# Reading the interface of a minibinder for a DUF4269 protein

The target is a DUF4269 domain-containing protein from Bacteroidota.

Target sequence: MYFFDSIDYLQHGTPRQKHTFRTLSEIGIIEKLAGYSPTLAGTIPINIDIDKSDLDILCHYTNADVFYKKVFDAFSHFQDFKIVKTTVNGTETVLANFYCNDFEIEIFGQPIPVHQQNGYLHMIAEYQILVKYGEPFRKQVIALKEAGYKTEPAFAKLLGLEGDPYEALLNYRLL

Starting binder: MLMTIKEFTEKASKMTPEEREKFIKELVKELEEMFDNGEITPEEFLVNLYFILHGYMPELYEEYLKKYRERQ

Modelled complex:
Amino acid sequence: MYFFDSIDYLQHGTPRQKHTFRTLSEIGIIEKLAGYSPTLAGTIPINIDIDKSDLDILCHYTNADVFYKKVFDAFSHFQDFKIVKTTVNGTETVLANFYCNDFEIEIFGQPIPVHQQNGYLHMIAEYQILVKYGEPFRKQVIALKEAGYKTEPAFAKLLGLEGDPYEALLNYRLL
Amino acid sequence: MLMTIKEFTEKASKMTPEEREKFIKELVKELEEMFDNGEITPEEFLVNLYFILHGYMPELYEEYLKKYRERQ
Repeated sequence: MYFFDSIDYLQHGTPRQKHTFRTLSEIGIIEKLAGYSPTLAGTIPINIDIDKSDLDILCHYTNADVFYKKVFDAFSHFQDFKIVKTTVNGTETVLANFYCNDFEIEIFGQPIPVHQQNGYLHMIAEYQILVKYGEPFRKQVIALKEAGYKTEPAFAKLLGLEGDPYEALLNYRLL
Repeated sequence: MLMTIKEFTEKASKMTPEEREKFIKELVKELEEMFDNGEITPEEFLVNLYFILHGYMPELYEEYLKKYRERQ
């Protein structure tokens, strides 16, 4: 079982996970964002990705302007680079996007530890559910995503959860 | 684990380091009991152990990983 505190596990995974490892290593993104707790989240780490799946890099910063400049200086030469300061669910957020190889890469920074960020918590909740219900459930998730569902709505539908899927998953009682 | 991800995260983030260590160790003990009783699989045990330990107590997480790898 591989865990999300490094990207080294990707080297031994699916072809897409290996391609992810090569891409992130070429960019040097973990090294360039050292000090900001860079963490790959989303669907590729937990093997529910589809062909269009992005790479989400979660970060923890203390000063938005310093982080913004660090990200701009390190990545602004990549294809279609964009960066903004914004607010997500009431939290200050620095969001950058660019392309490398066949991936859209998103850097998502907030002034809170990564293990407290919703993107991390959703990935953990989803992974716990996949571990509990196994391969038949994974196949159902992928089928809904291929039919156009986003990840959290797909989980909520299969589990019969009501309300906002993004909130409902964090309140799902597994054990 | 008796609580949801949201409940754990909100509670742990508001504790002092000493309170949090005690709280997390009690949760690990409960998780170990569930594993020992056959209520959860090894994979379920490990993913929940990672969640409750790694963010706050990474050294203790590594100790538990070593312990359980040696017994498998």

All structures and effects on binding described here are computed predictions, not measurements.

## The binder's N-terminal loop and helices

Q: What does M3L, in the binder's N-terminal loop, do?

A: It is predicted to boost binding and becomes the template, the design on which further changes are made. Both side chains only graze the target's R173. Nearby, binder I5 gains a backbone hydrogen bond with target L170 and binder K6 meets target N171, although binder T9 and Y50 lose contacts. Leucine may help indirectly by settling the loop.

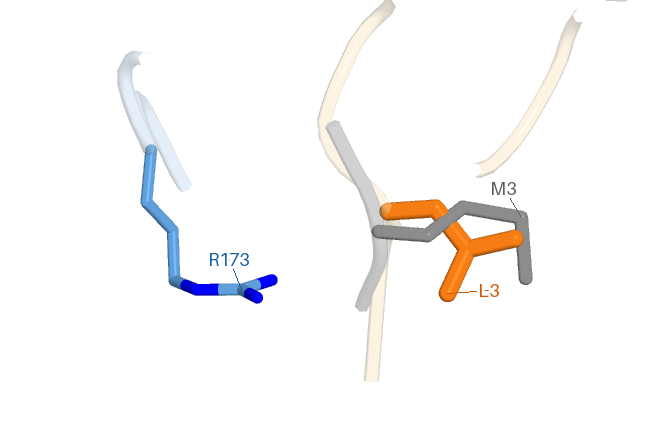
M3L beside target R173, with the old side chain gray, the new one orange and target residues blue. Here and below, any dashes link polar atoms that lie close in one sampled model; the text counts only contacts that most of the models share.

Q: How does H54Y, in helix 3, fare?

A: Predicted binding is about the same, so H54 stays. Histidine lies against the target's D5 and hydrogen-bonds to it. Tyrosine keeps the packing without the bond, suggesting that this bond matters little.

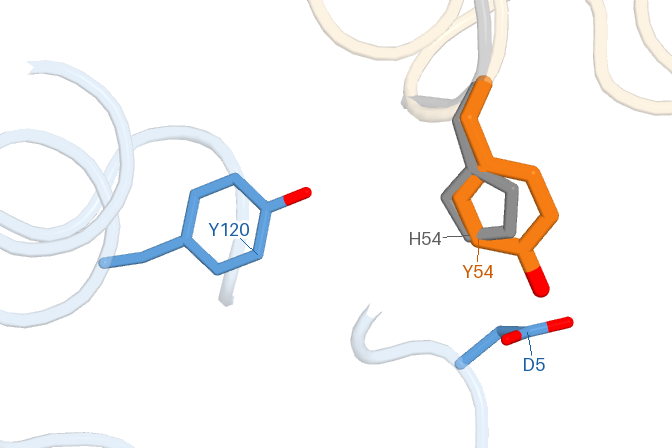
H54Y with target D5 and Y120.

Q: What follows from S13L in helix 1?

A: The change is predicted to be neutral and is dropped. Like serine, leucine only brushes the target's Q116, so the extra hydrophobic bulk finds little to cover.

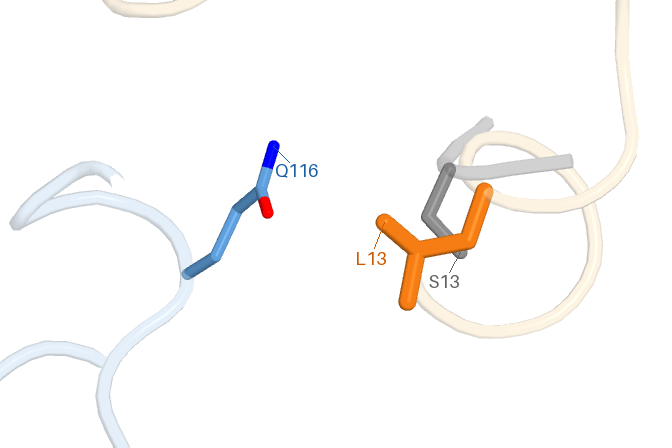
S13L near target Q116.

Q: What happens when T4S in the N-terminal loop joins N48D and H54Y in helix 3?

A: This mutant is predicted to diminish binding and is set aside. Serine keeps threonine's contact with target N171 but loses R173. D48 still hydrogen-bonds to target Q128 and touches L175, while Y54 bonds to target D5 and reaches Y2. The binder's I5 and K6 lose their recently gained contacts. Since H54Y alone is neutral, suspicion falls on the loosened loop or the new charge beside a leucine, but neither is isolated.

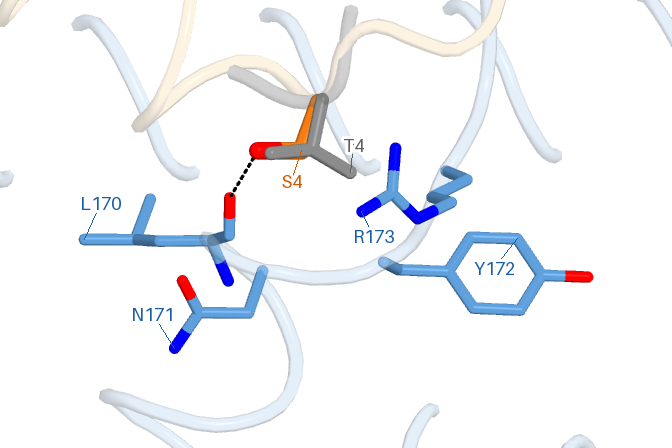
T4S with target L170, N171, Y172 and R173.

Q: What about I5V in helix 1, with L46M and H54Y in helix 3?

A: No clear shift in binding is predicted, and the template stands. The smaller valine holds the target's L121 and A125 but gives up I124 and the backbone bond with L170. M46 touches target F3 more lightly than leucine does, and Y54 bonds to target D5. Binder T9 and Y50 regain contacts, perhaps offsetting the losses.

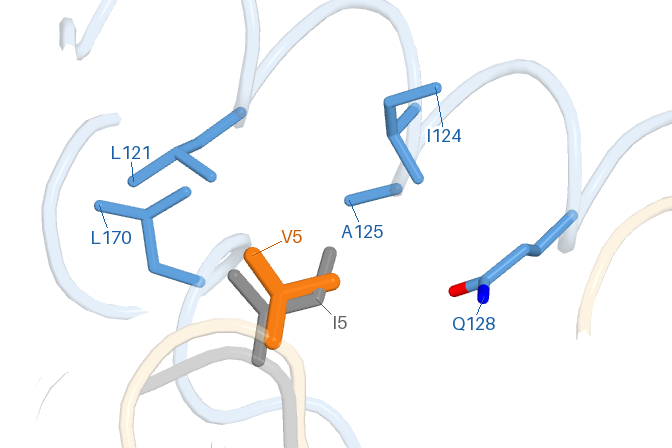
I5V with target L121, I124, A125, Q128 and L170.

Q: Does R69M, in helix 4, make a difference?

A: Predicted binding hardly moves, and R69 is retained. Arginine rests against the target's Y2, whereas methionine finds no lasting partner. That contact appears dispensable.

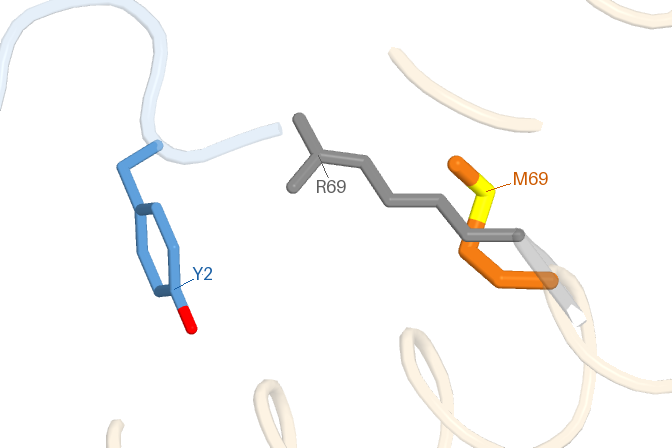
R69M near target Y2.

Q: What results from I5V with P42Y in helix 3 and the loop change M57L?

A: Together they are predicted to boost binding, and all three enter the template. Valine again keeps target L121 and A125 while releasing I124 and L170. Positions 42 and 57 have no stable target contact before or after. Elsewhere, binder M1 meets target L175, T4 meets Y172 and T9 meets Q116. A subtle reseating of the binder could explain the gain, but no single change can be credited.

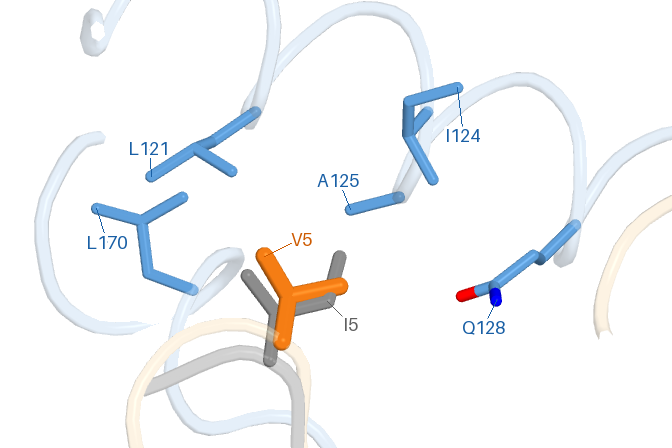
I5V among target L121, I124, A125, Q128 and L170.

## Around the target's C-terminal region

Q: What is the effect of L31F in helix 2?

A: Binding is predicted to hold level, so L31 remains. The larger ring turns a glancing contact with target L175 into real packing, and binder F51 reaches target L121. However, binder Y56 loses its hydrogen bond to target Q116, so the effects may cancel.

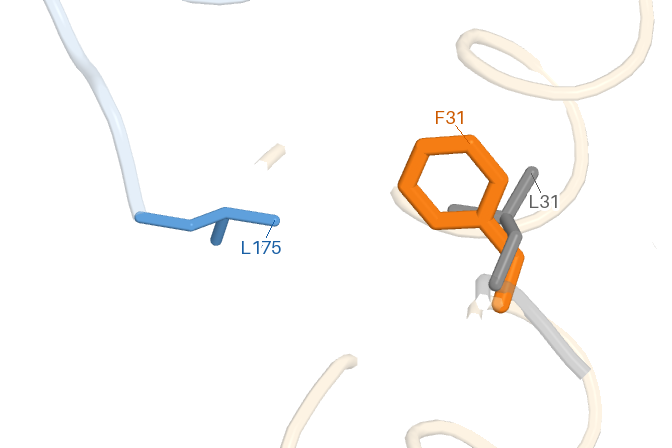
L31F beside target L175.

Q: How do E43N and E44R, neighbours in helix 3, perform?

A: The pair is predicted to diminish binding and is discarded. Position 43 moves from skimming target V131 to packing against the target's M1. R44 keeps target V131 and K132 and adds L175, which the binder's M1 loses. It also puts a positive charge near K132, where glutamate offers a complementary one. Repulsion is a plausible cause, though E44R is not tested alone.

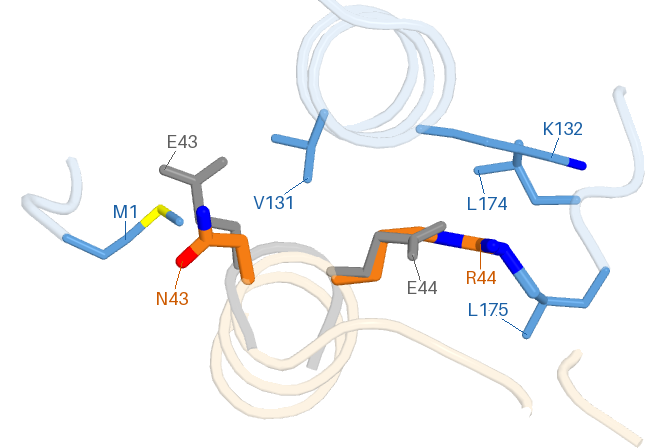
E44R and E43N with target M1, V131, K132, L174 and L175.

Q: What comes of L2F in the N-terminal loop, E7D in helix 1 and L31I in helix 2?

A: They are predicted to diminish binding sharply, and none is kept. F2 lies against target R173 but lacks L2's backbone hydrogen bond to it and its packing with L175. Aspartate, shorter than glutamate, loses the salt bridge to R173. I31 packs more closely with target L175, evidently without compensating. The weakened hold on R173 is the likeliest explanation, although the changes cannot be separated.

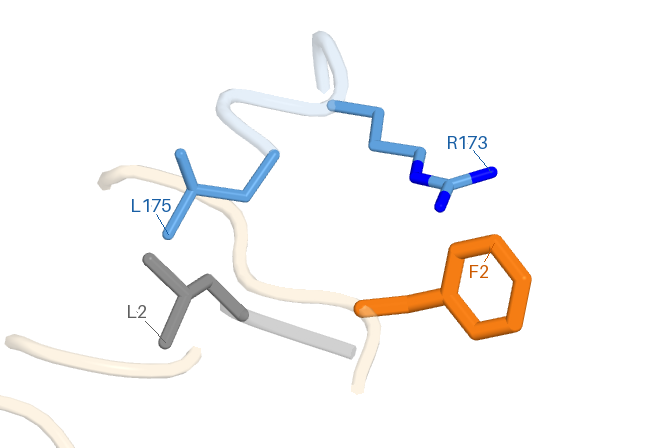
L2F with target R173 and L175, the old binder laid onto the new pose.

Q: What does the loop change T4S do by itself?

A: It leaves predicted binding essentially unchanged, and T4 stays. Serine loses target R173, keeps N171 and Y172, and hydrogen-bonds to the backbone of L170. Either small hydroxyl side chain seems to fit. This makes N48D more suspect in the earlier triple mutant, though the template has since changed.

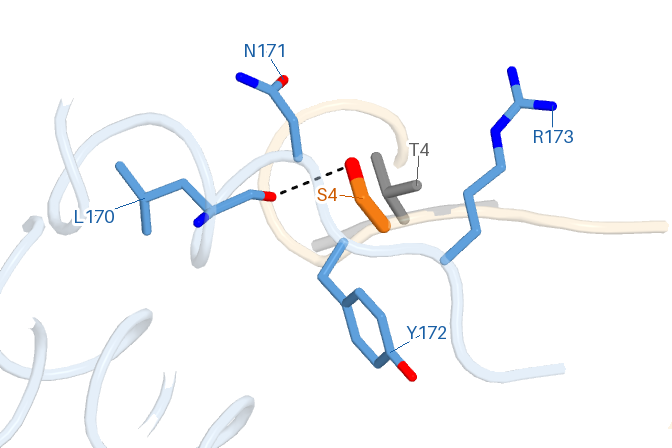
T4S alongside target L170, N171, Y172 and R173.

Q: How does the interface respond to K6Y in helix 1?

A: The change is predicted to diminish binding, so K6 is retained. Tyrosine preserves the backbone bond with target L170 and the packing against L170 and N171, but cannot form lysine's salt bridge with target E167. With no other change involved, this is good evidence that the charge pair contributes.

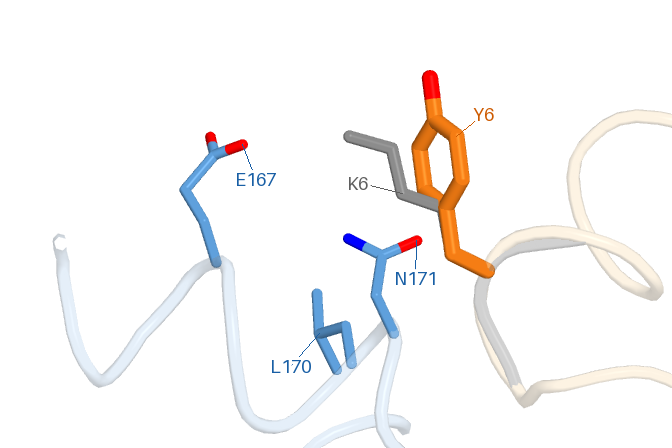
K6Y with target E167, L170 and N171.

## The binder's helices 3 and 4

Q: Does L65I, in helix 4, alter anything?

A: The prediction is a tie, and the template is unchanged. Leucine only brushes the target's M1 and Y2, and isoleucine makes no persistent contact. There seems to be little to lose here.

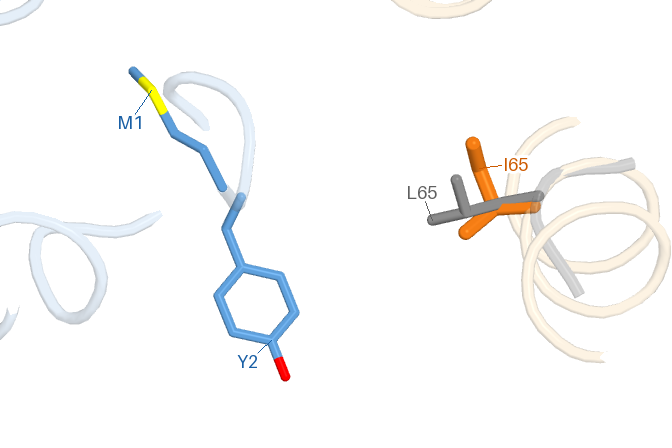
L65I near target M1 and Y2.

Q: What happens with L3M in the N-terminal loop, plus E44V and N48L in helix 3?

A: This mutant is predicted to diminish binding greatly and is not adopted. M3 gains a backbone bond with target L174. V44 still touches target V131 and K132 but carries no charge to complement the lysine. L48 packs against target L174 and L175 at the cost of asparagine's hydrogen bond to Q128. Binder E7 also loses its salt bridge to target R173. Added hydrophobic contact apparently cannot replace these polar pairings, and undoing the favorable M3L may contribute too.

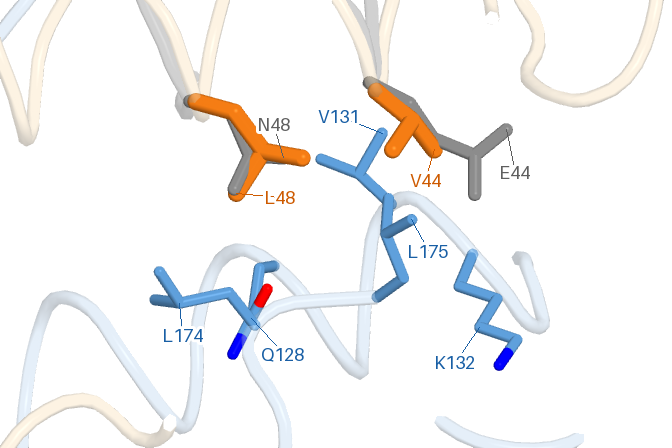
N48L and E44V with target Q128, V131, K132, L174 and L175.

Q: How do L46M in helix 3 and L65K in helix 4 fare together?

A: The combination is predicted to boost binding and becomes the template. L46 has no regular target contact at this stage, whereas methionine lightly touches the target's M1 and F3. K65 gives up leucine's faint contacts, and its charge may suit an exposed position. Binder E43 now meets target M1 and binder Y50 bonds to the backbone of target F4, while binder E44 eases off target V131. A closer fit to the target's N-terminus may be responsible, but neither change is isolated.

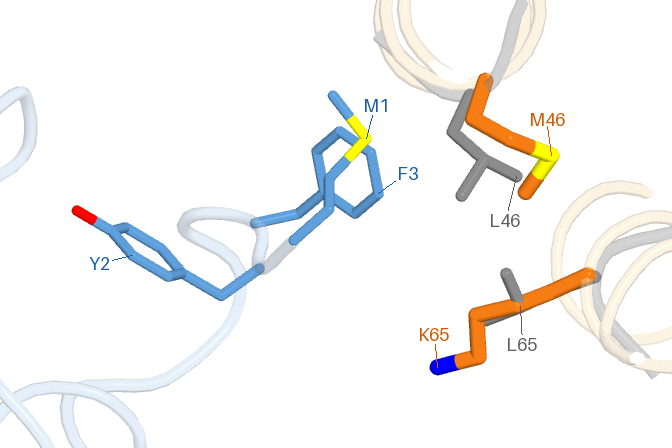
L46M and L65K with target M1, Y2 and F3.

Q: What is the outcome of E44D and G55F, both in helix 3?

A: They are predicted to diminish binding severely, and both are dropped. D44 keeps its charge and only skims target Q128, V131 and K132. F55 packs against target H115, which glycine hardly reaches, and binder Y56 gains a hydrogen bond to it. Farther away, binder T4 loses target Y172 and K6 loses N171. The bulky ring may shift the binder, but the contacts do not clearly explain so large a drop.

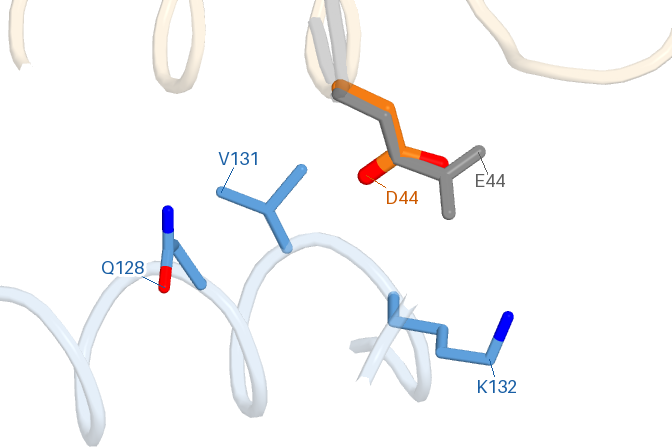
E44D with target Q128, V131 and K132.

## The whole interface

The best design carries M3L, I5V, P42Y, L46M, M57L and L65K. It is predicted to bind far better than the starting binder, with a confidently modelled interface.

Final binder: MLLTVKEFTEKASKMTPEEREKFIKELVKELEEMFDNGEITYEEFMVNLYFILHGYLPELYEEYKKKYRERQ

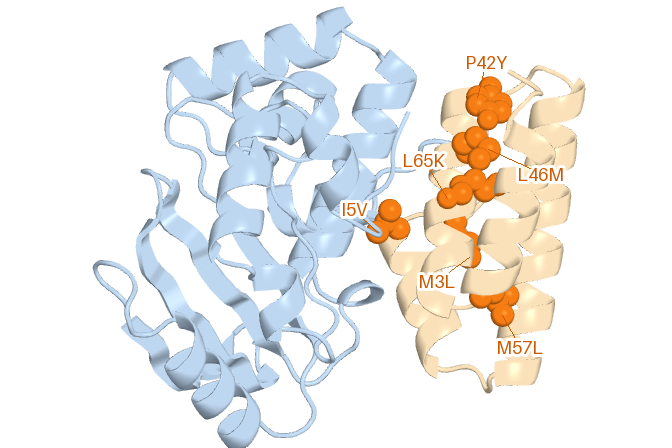
The final complex, with the target pale blue, the binder pale orange and side chains that differ from the start as orange spheres.

The predictions favor a hydrophobic center: binder V5 against target L121 and A125, V47 against F3, Y127 and V131, and aromatic Y50 and F51 against I124. Around it, they favor a positive K6 for target E167, a negative E7 long enough to reach R173, and a neutral, polar N48 for Q128. The binder's loop does best with leucines at positions 2 and 3, and accepts threonine or serine at 4. Binder positions 13, 54, 65 and 69 appear tolerant.

The main thing to avoid is trading polar pairings for bulk. On evidence from combined changes only, the predictions also discourage replacing binder E44, especially with a positive residue near target K132, and putting a large ring in place of binder G55.